# Designing an antibody Fv against an IrrE N-terminal-like domain

Our target is an IrrE N-terminal-like domain-containing protein from Lactobacillaceae.

Target sequence: MKLPKQVKVSGIIYSIVEKKHPEDEGHTVWGFTDYEISKIYIRKGLSEQKKRQTLMHELVHAMLHEAGEDERCNDESIVNPLGNMLDQVLQDNPELINR

Starting Fv, numbered sequentially along each chain: VH: QVQLQQSGPELVKPGASVKISCKASGYTFTKYPINWVKQRPGQGLEWIGRILPYSGLTNYSEKFKGKATLTADKSSSTAYMHLSSLTSVDSAVYFCARNLLKIWFTFDFDYWGQGTSVTVSS VL: DILLTQSPAILSVSPGERVSLSCRASQSIAELLHWYQQRTNGSPRPLIKYADELVSGIPSRFSGSGSGTDFTLNINSVESEDIADYFCQQIDDSPTTFGAGTKLELK

Modelled complex:
Amino acid sequence: MKLPKQVKVSGIIYSIVEKKHPEDEGHTVWGFTDYEISKIYIRKGLSEQKKRQTLMHELVHAMLHEAGEDERCNDESIVNPLGNMLDQVLQDNPELINR
Amino acid sequence: QVQLQQSGPELVKPGASVKISCKASGYTFTKYPINWVKQRPGQGLEWIGRILPYSGLTNYSEKFKGKATLTADKSSSTAYMHLSSLTSVDSAVYFCARNLLKIWFTFDFDYWGQGTSVTVSS
Amino acid sequence: DILLTQSPAILSVSPGERVSLSCRASQSIAELLHWYQQRTNGSPRPLIKYADELVSGIPSRFSGSGSGTDFTLNINSVESEDIADYFCQQIDDSPTTFGAGTKLELK
């Protein structure tokens, strides 16, 4: 239904902000992670499912950054497949998050 | 200038195969997925599948599994679509198109190739 | 799969007229709809993204609106270069799907 307002990544609180026209390097995007101010932007107007998928993608950016992978955290050829697979694994295995 | 240049028209017999190329220029080929779309008169446009050229990872429409195989050659910045066991319903114009957004599961197609006509005749 | 129904199938207009093209989705797709122009023997050209965002380089006479299931493409003063087929595309669910198009003709 609604995105969470925030998410903790390695002890860092990232704010999740819905924005009508998020941009990354001058291009309109579905999501954008700003590591310096710890914000994840998600485009308004996405379906709830697409917002969730986009948030998972942006979380992989944040996770890699906070893990010290400063070069890989911006490599979409890594982030895309990891985000997609992580989203699928969590959906298929809800017991992993229901402890 | 982003450009997708496709191979020329194909005239083939039923049961044959065809391989269509899509050569990219003006951008970093490995950063953007390439999608393939079929257009038949009266049927509109149908999404076939896409490939991420860096990894070779593919995603297909269920309708085209077993019909289409997508590959990419990073050294030549060229994506390929192989169509097998052709029949008359495979006669169409086939387009390649670049995904604009960095998120793999989106369908924002910003640049399109010129199309490749495939005609399957008996 | 999400069905997109475009109407009318063919629209005949005079230069300078305002036209509206309809696209209706079989289920809500929020704002996840794109519009394309395709001239005879051409490839699709993006016009409008996300229902109402004009693509860079597209004339301001084009505009879009809608959310949910009902979407509209407007051309506020048709020019002869606007003669083409116009398609909508939904990007909410895989596979992405397209409408059958509206053919715009001059009278």

Every structure and outcome here is a computed prediction, untested by experiment.

## Proline in place of VH Lys102

With proline in place of VH Lys102, binding is likely on par with the template, our best design so far. Salt bridges to target Asp24 and Glu76 disappear, while a backbone hydrogen bond to Asn80 appears, perhaps compensating. We keep lysine.

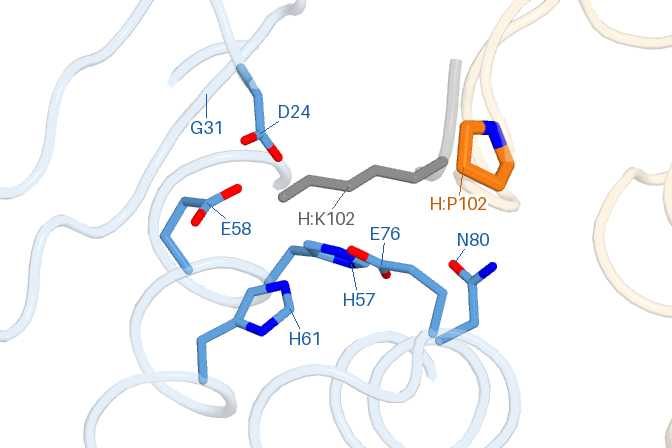
Proline replacing VH Lys102 near Asp24, Glu76 and Asn80, with the old side chain gray, the new orange and target residues blue. Throughout, dashed lines are the polar contacts of just the one model drawn; a bond that most other predictions lack is treated as absent in the text.

## Valine, asparagine and glutamate at VL 32, 50 and 92

With valine in place of VL Leu32, asparagine in place of VL Tyr50 and glutamate in place of VL Asp92, the Fv ends up binding better in the prediction. Valine still touches target Trp30, and asparagine preserves the hydrogen bond to it. The longer glutamate keeps a bond to target Ser47 and reaches Gln49, giving up a backbone bond to Lys50. We cannot divide the credit, and all three enter the template.

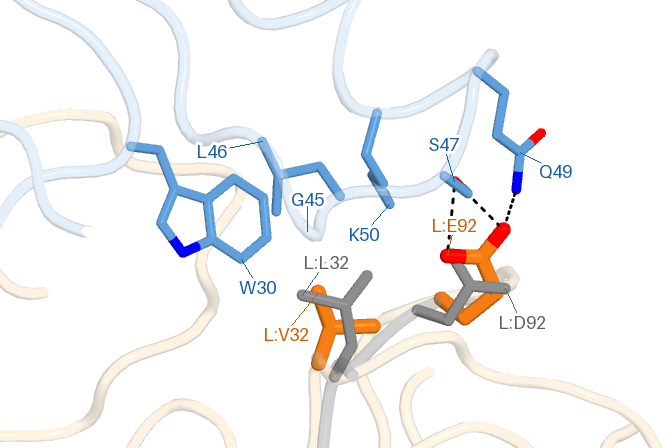
Glutamate at VL 92 and valine at VL 32, with target Trp30, Ser47 and Gln49.

## Tyrosine at VH 31, histidine at VH 104, threonine at VL 31

Putting tyrosine in place of VH Lys31, histidine in place of VH Trp104 and threonine in place of VL Glu31 greatly weakens predicted binding. The original residues supply salt bridges to target Asp75 and Arg43, and packing against Asn80 and Pro81. The variant has no reliable pose to tell us which change matters, and we discard it.

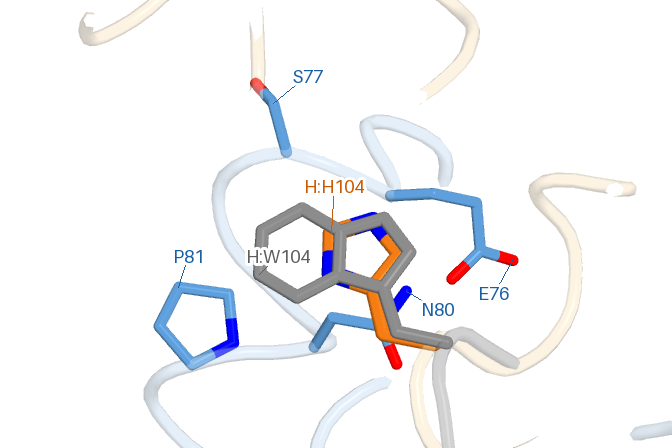
Histidine replacing VH Trp104, with target Asn80 and Pro81.

## Valine in place of VL Ala30

Valine in place of VL Ala30 is unfavorable for modelled binding. It extends alanine's contact with target Ser47 to Gly45 and Leu46, but the VH loop loses packing against target Glu76 and His57. Extra bulk may shift the Fv, so alanine stays.

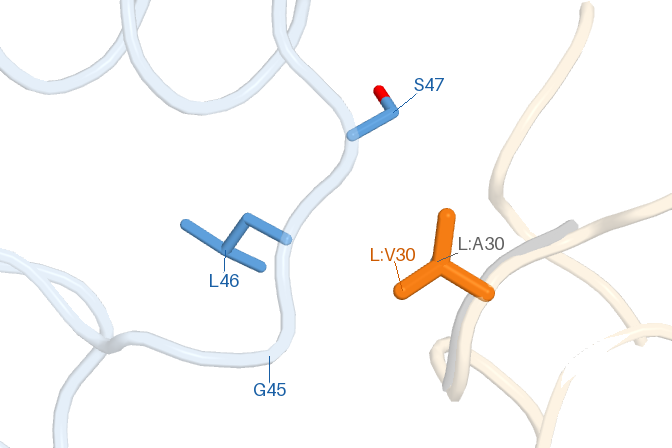
Valine replacing VL Ala30 beside target Gly45, Leu46 and Ser47.

## Glutamine in place of VL Asp93

For glutamine in place of VL Asp93, we expect binding to rise. Aspartate only grazes target Gln49, and glutamine makes no lasting contact. VL Glu53 gains packing on target His21, but the contacts offer no clear explanation. Glutamine joins the template.

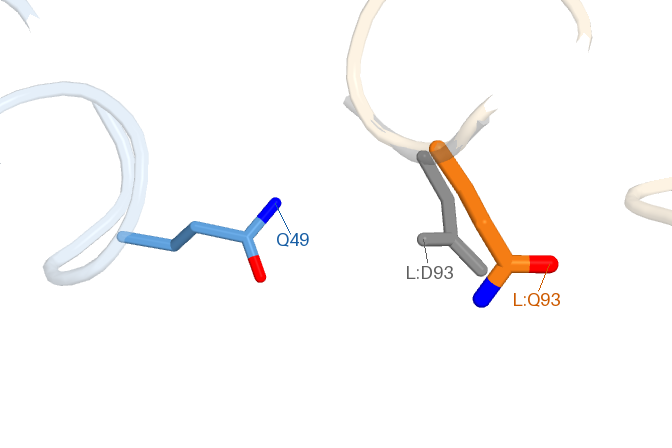
Glutamine replacing VL Asp93 near target Gln49.

## Threonine in place of VL Asn50

One would expect the variant with threonine in place of VL Asn50 to bind more tightly than the template. Threonine retains the hydrogen bond to target Trp30 and adds a backbone bond to Arg43. Nearby, VL Glu31 gains bonds to target Lys20 and Gly45. A compact polar residue may seat this whole patch better, and we carry it forward.

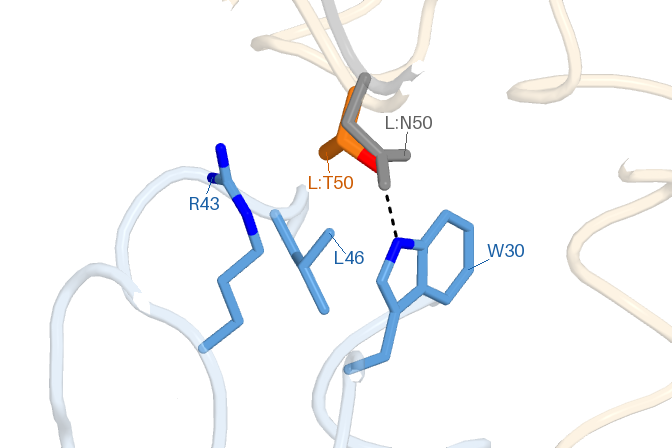
Threonine replacing VL Asn50 beside target Trp30 and Arg43.

## Tyrosine at VH 101, glutamate at VH 103

With tyrosine in place of VH Leu101 and glutamate in place of VH Ile103, binding is likely tighter. Tyrosine adds hydrogen bonds to target Asp75 and the Glu76 backbone, which leucine's side chain cannot make. Glutamate trades packing on target His57 for Val29 and bonds to the backbone of Trp30 and Gly31. Together these gains apparently outweigh the like charge of nearby target Glu58. Both changes enter the template.

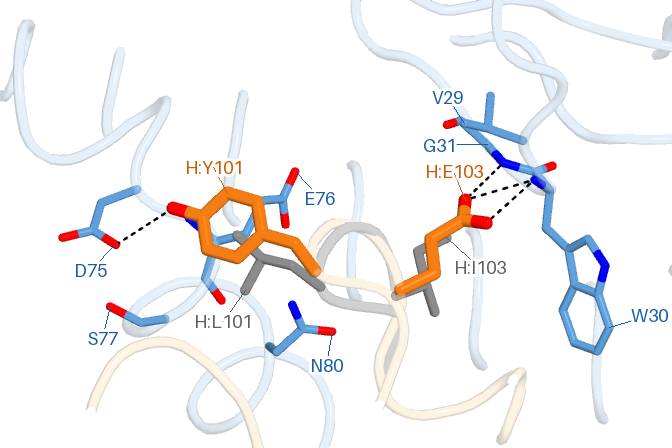
Glutamate at VH 103 and tyrosine at VH 101, with target Trp30, Gly31, Asp75 and Glu76.

## Leucine at VL 32, tyrosine at VL 50

With leucine in place of VL Val32 and tyrosine in place of VL Thr50, both starting residues, predicted binding ends up far worse. Both still touch target Trp30, but the Leu46 contact and the backbone bond to Arg43 go. Farther away, VH Lys31 loses target Asp75, suggesting that the larger pair displaces the Fv. The template stands.

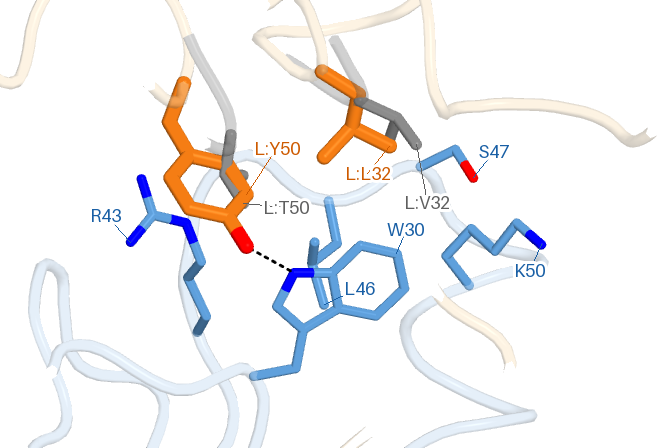
Tyrosine at VL 50 and leucine at VL 32, with target Trp30, Arg43 and Leu46.

## Prolines at VH 102 and 105, glycine at VL 30

Proline in place of both VH Lys102 and VH Phe105, with glycine in place of VL Ala30, sharply weakens computed binding. No trustworthy pose emerges. The changes remove lysine's charge, the ring lying against target Trp30, Gln53, Thr54 and His57, and the methyl beside Ser47. Proline at VH 102 was tolerated earlier, but two prolines may distort the loop. We keep none.

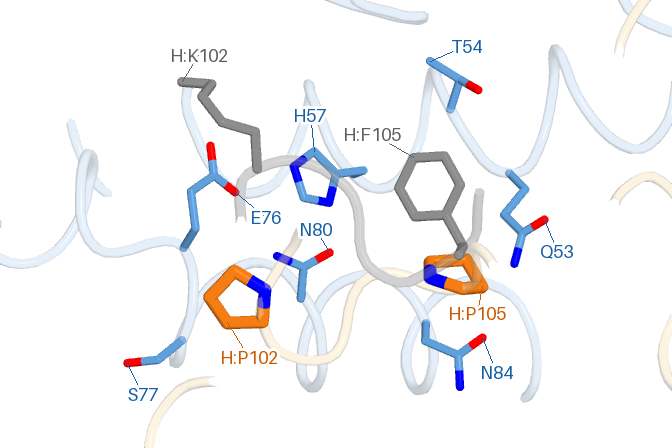
Prolines at VH 102 and 105, overlaid on the earlier pose, with target Gln53, Thr54, His57 and Glu76.

## Histidine in place of VH Thr106

Histidine in place of VH Thr106 is predicted to be unfavorable for binding. Either residue rests against target Trp30, but VH Lys102 now loses its backbone bonds to target His57 and Asn80. The larger ring may nudge the loop, so threonine remains.

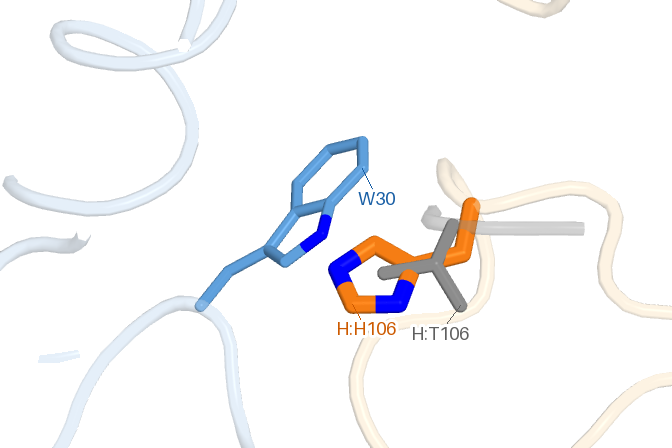
Histidine replacing VH Thr106 beside target Trp30.

## Histidine in place of VH Lys31

For histidine in place of VH Lys31, we expect binding to hold. It still touches target Ser77, though the hydrogen bond there and the salt bridge to Asp75 vanish. Those bonds seem dispensable, but without a gain we retain lysine.

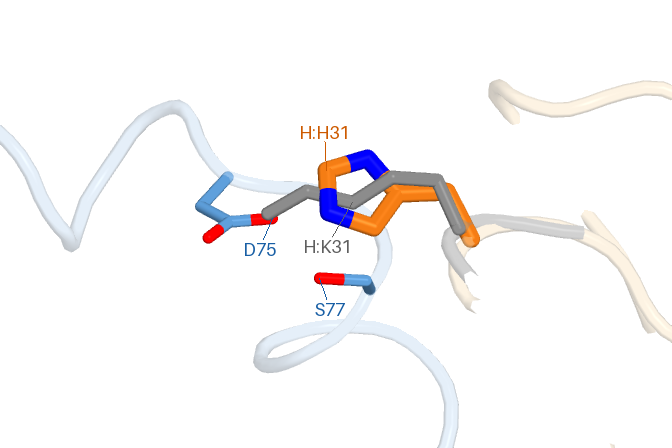
Histidine replacing VH Lys31 near target Asp75 and Ser77.

## Leucine in place of VL Glu92

One would expect the variant with leucine in place of VL Glu92 to bind far more weakly. Glutamate hydrogen-bonds to target Ser47 and Gln49, while leucine's nonpolar side chain only brushes that patch. This single change points to an important polar anchor, which we keep.

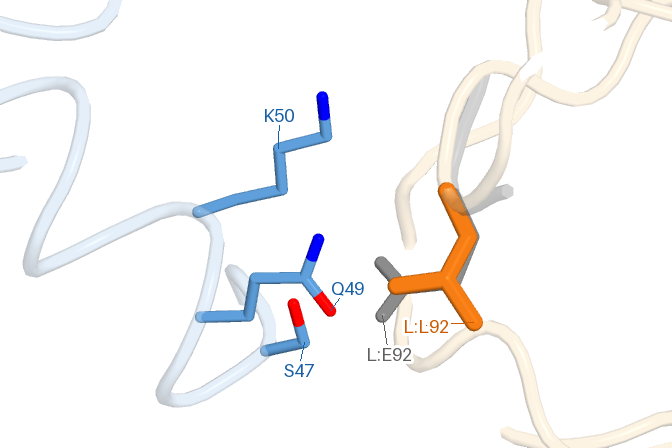
Leucine replacing VL Glu92 near target Ser47, Gln49 and Lys50.

## Aspartate at VH 104, isoleucine at VL 92

With aspartate in place of VH Trp104 and isoleucine in place of VL Glu92, binding is likely far looser, and no dependable pose is found. We remove both the ring covering target Ser77, Asn80 and Pro81 and the polar anchor at Ser47 and Gln49. Losing the anchor might suffice, judging from leucine. Neither change is adopted.

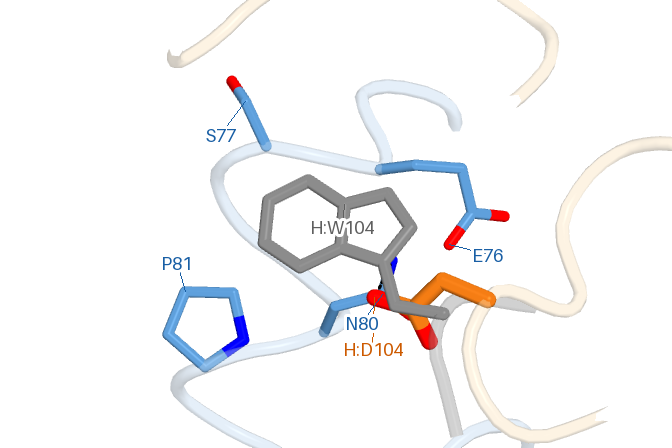
Aspartate replacing VH Trp104, with target Ser77, Asn80 and Pro81.

## Isoleucine at VH 101, glutamate at VH 104, threonine at VL 52

With isoleucine in place of VH Tyr101, glutamate in place of VH Trp104 and threonine in place of VL Asp52, modelled binding ends up much worse. Backbone bonds from VH 101 and 104 to target Asn80 survive. However, tyrosine's bonds to target Asp75 and Glu76 go, as do tryptophan's packing on Pro81 and aspartate's bonds to His21 and Arg43. Any of these losses could contribute, and the template stays.

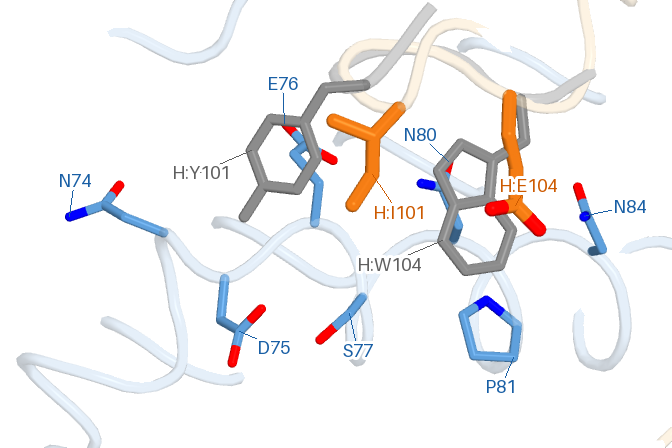
Isoleucine at VH 101 and glutamate at VH 104, with target Asp75, Glu76, Asn80 and Pro81.

## Alanine in place of VL Val32

Alanine in place of VL Val32 leaves predicted binding about unchanged. It touches target Trp30 but loses Leu46, while VL Ile91 gains contact with Trp30. The Leu46 contact therefore looks optional, though we keep valine.

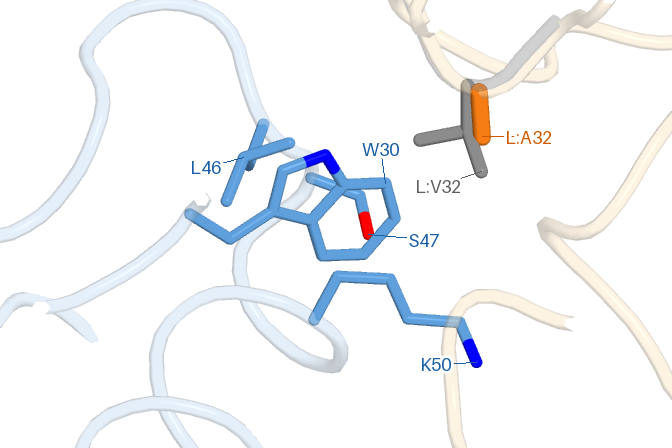
Alanine replacing VL Val32 near target Trp30 and Leu46.

## Histidine in place of VH Phe105

Histidine in place of VH Phe105 is roughly neutral for computed binding. Its ring still meets target Trp30, Gln53 and His57, and packing on Thr54 becomes a hydrogen bond. Either flat ring seems to fit, and phenylalanine stays.

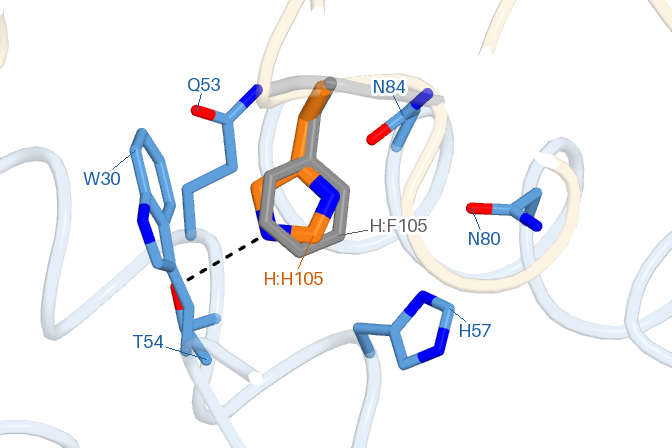
Histidine replacing VH Phe105 among target Trp30, Gln53, Thr54 and His57.

## What this target wants

Our best design carries the changes to VH Tyr101 and Glu103 and VL Val32, Thr50, Glu92 and Gln93. It is predicted to bind far better than the starting Fv.

Final sequence: VH: QVQLQQSGPELVKPGASVKISCKASGYTFTKYPINWVKQRPGQGLEWIGRILPYSGLTNYSEKFKGKATLTADKSSSTAYMHLSSLTSVDSAVYFCARNLYKEWFTFDFDYWGQGTSVTVSS VL: DILLTQSPAILSVSPGERVSLSCRASQSIAEVLHWYQQRTNGSPRPLIKTADELVSGIPSRFSGSGSGTDFTLNINSVESEDIADYFCQQIEQSPTTFGAGTKLELK

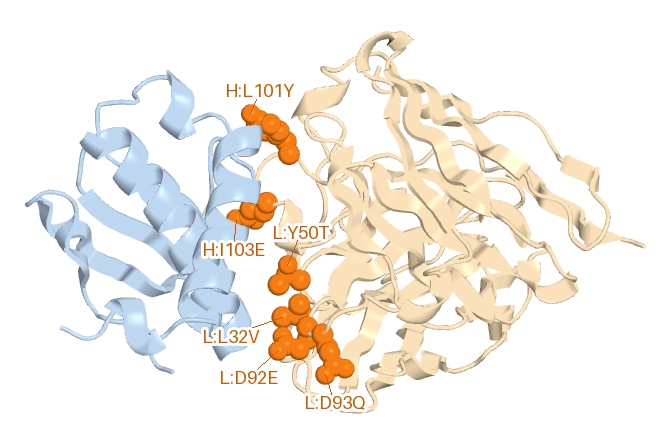
The final complex, target pale blue and binder pale orange, with changed side chains as orange spheres.

The predictions favor surrounding target Trp30 with compact residues at VL 32, VL 50 and VH 106, plus a flat ring at VH 105. They favor glutamate at VL 92 for target Ser47 and Gln49, and glutamine over aspartate next door. The best design also keeps acidic VL 31, 52 and 53 around target Arg43.

In the VH loop, the predictions favor Tyr101 and Glu103 as a pair, hydrogen-bonding to target Asp75 and exposed backbone. VH Trp104 covers target Asn80 and Pro81. Every variant replacing it fares far worse, though always alongside other changes.

The salt bridges from VH Lys31 and Lys102 appear negotiable. What the predictions discourage is a hydrophobic residue at VL 92, extra bulk at VL 30 or VH 106, and larger residues at VL 32 and 50 together.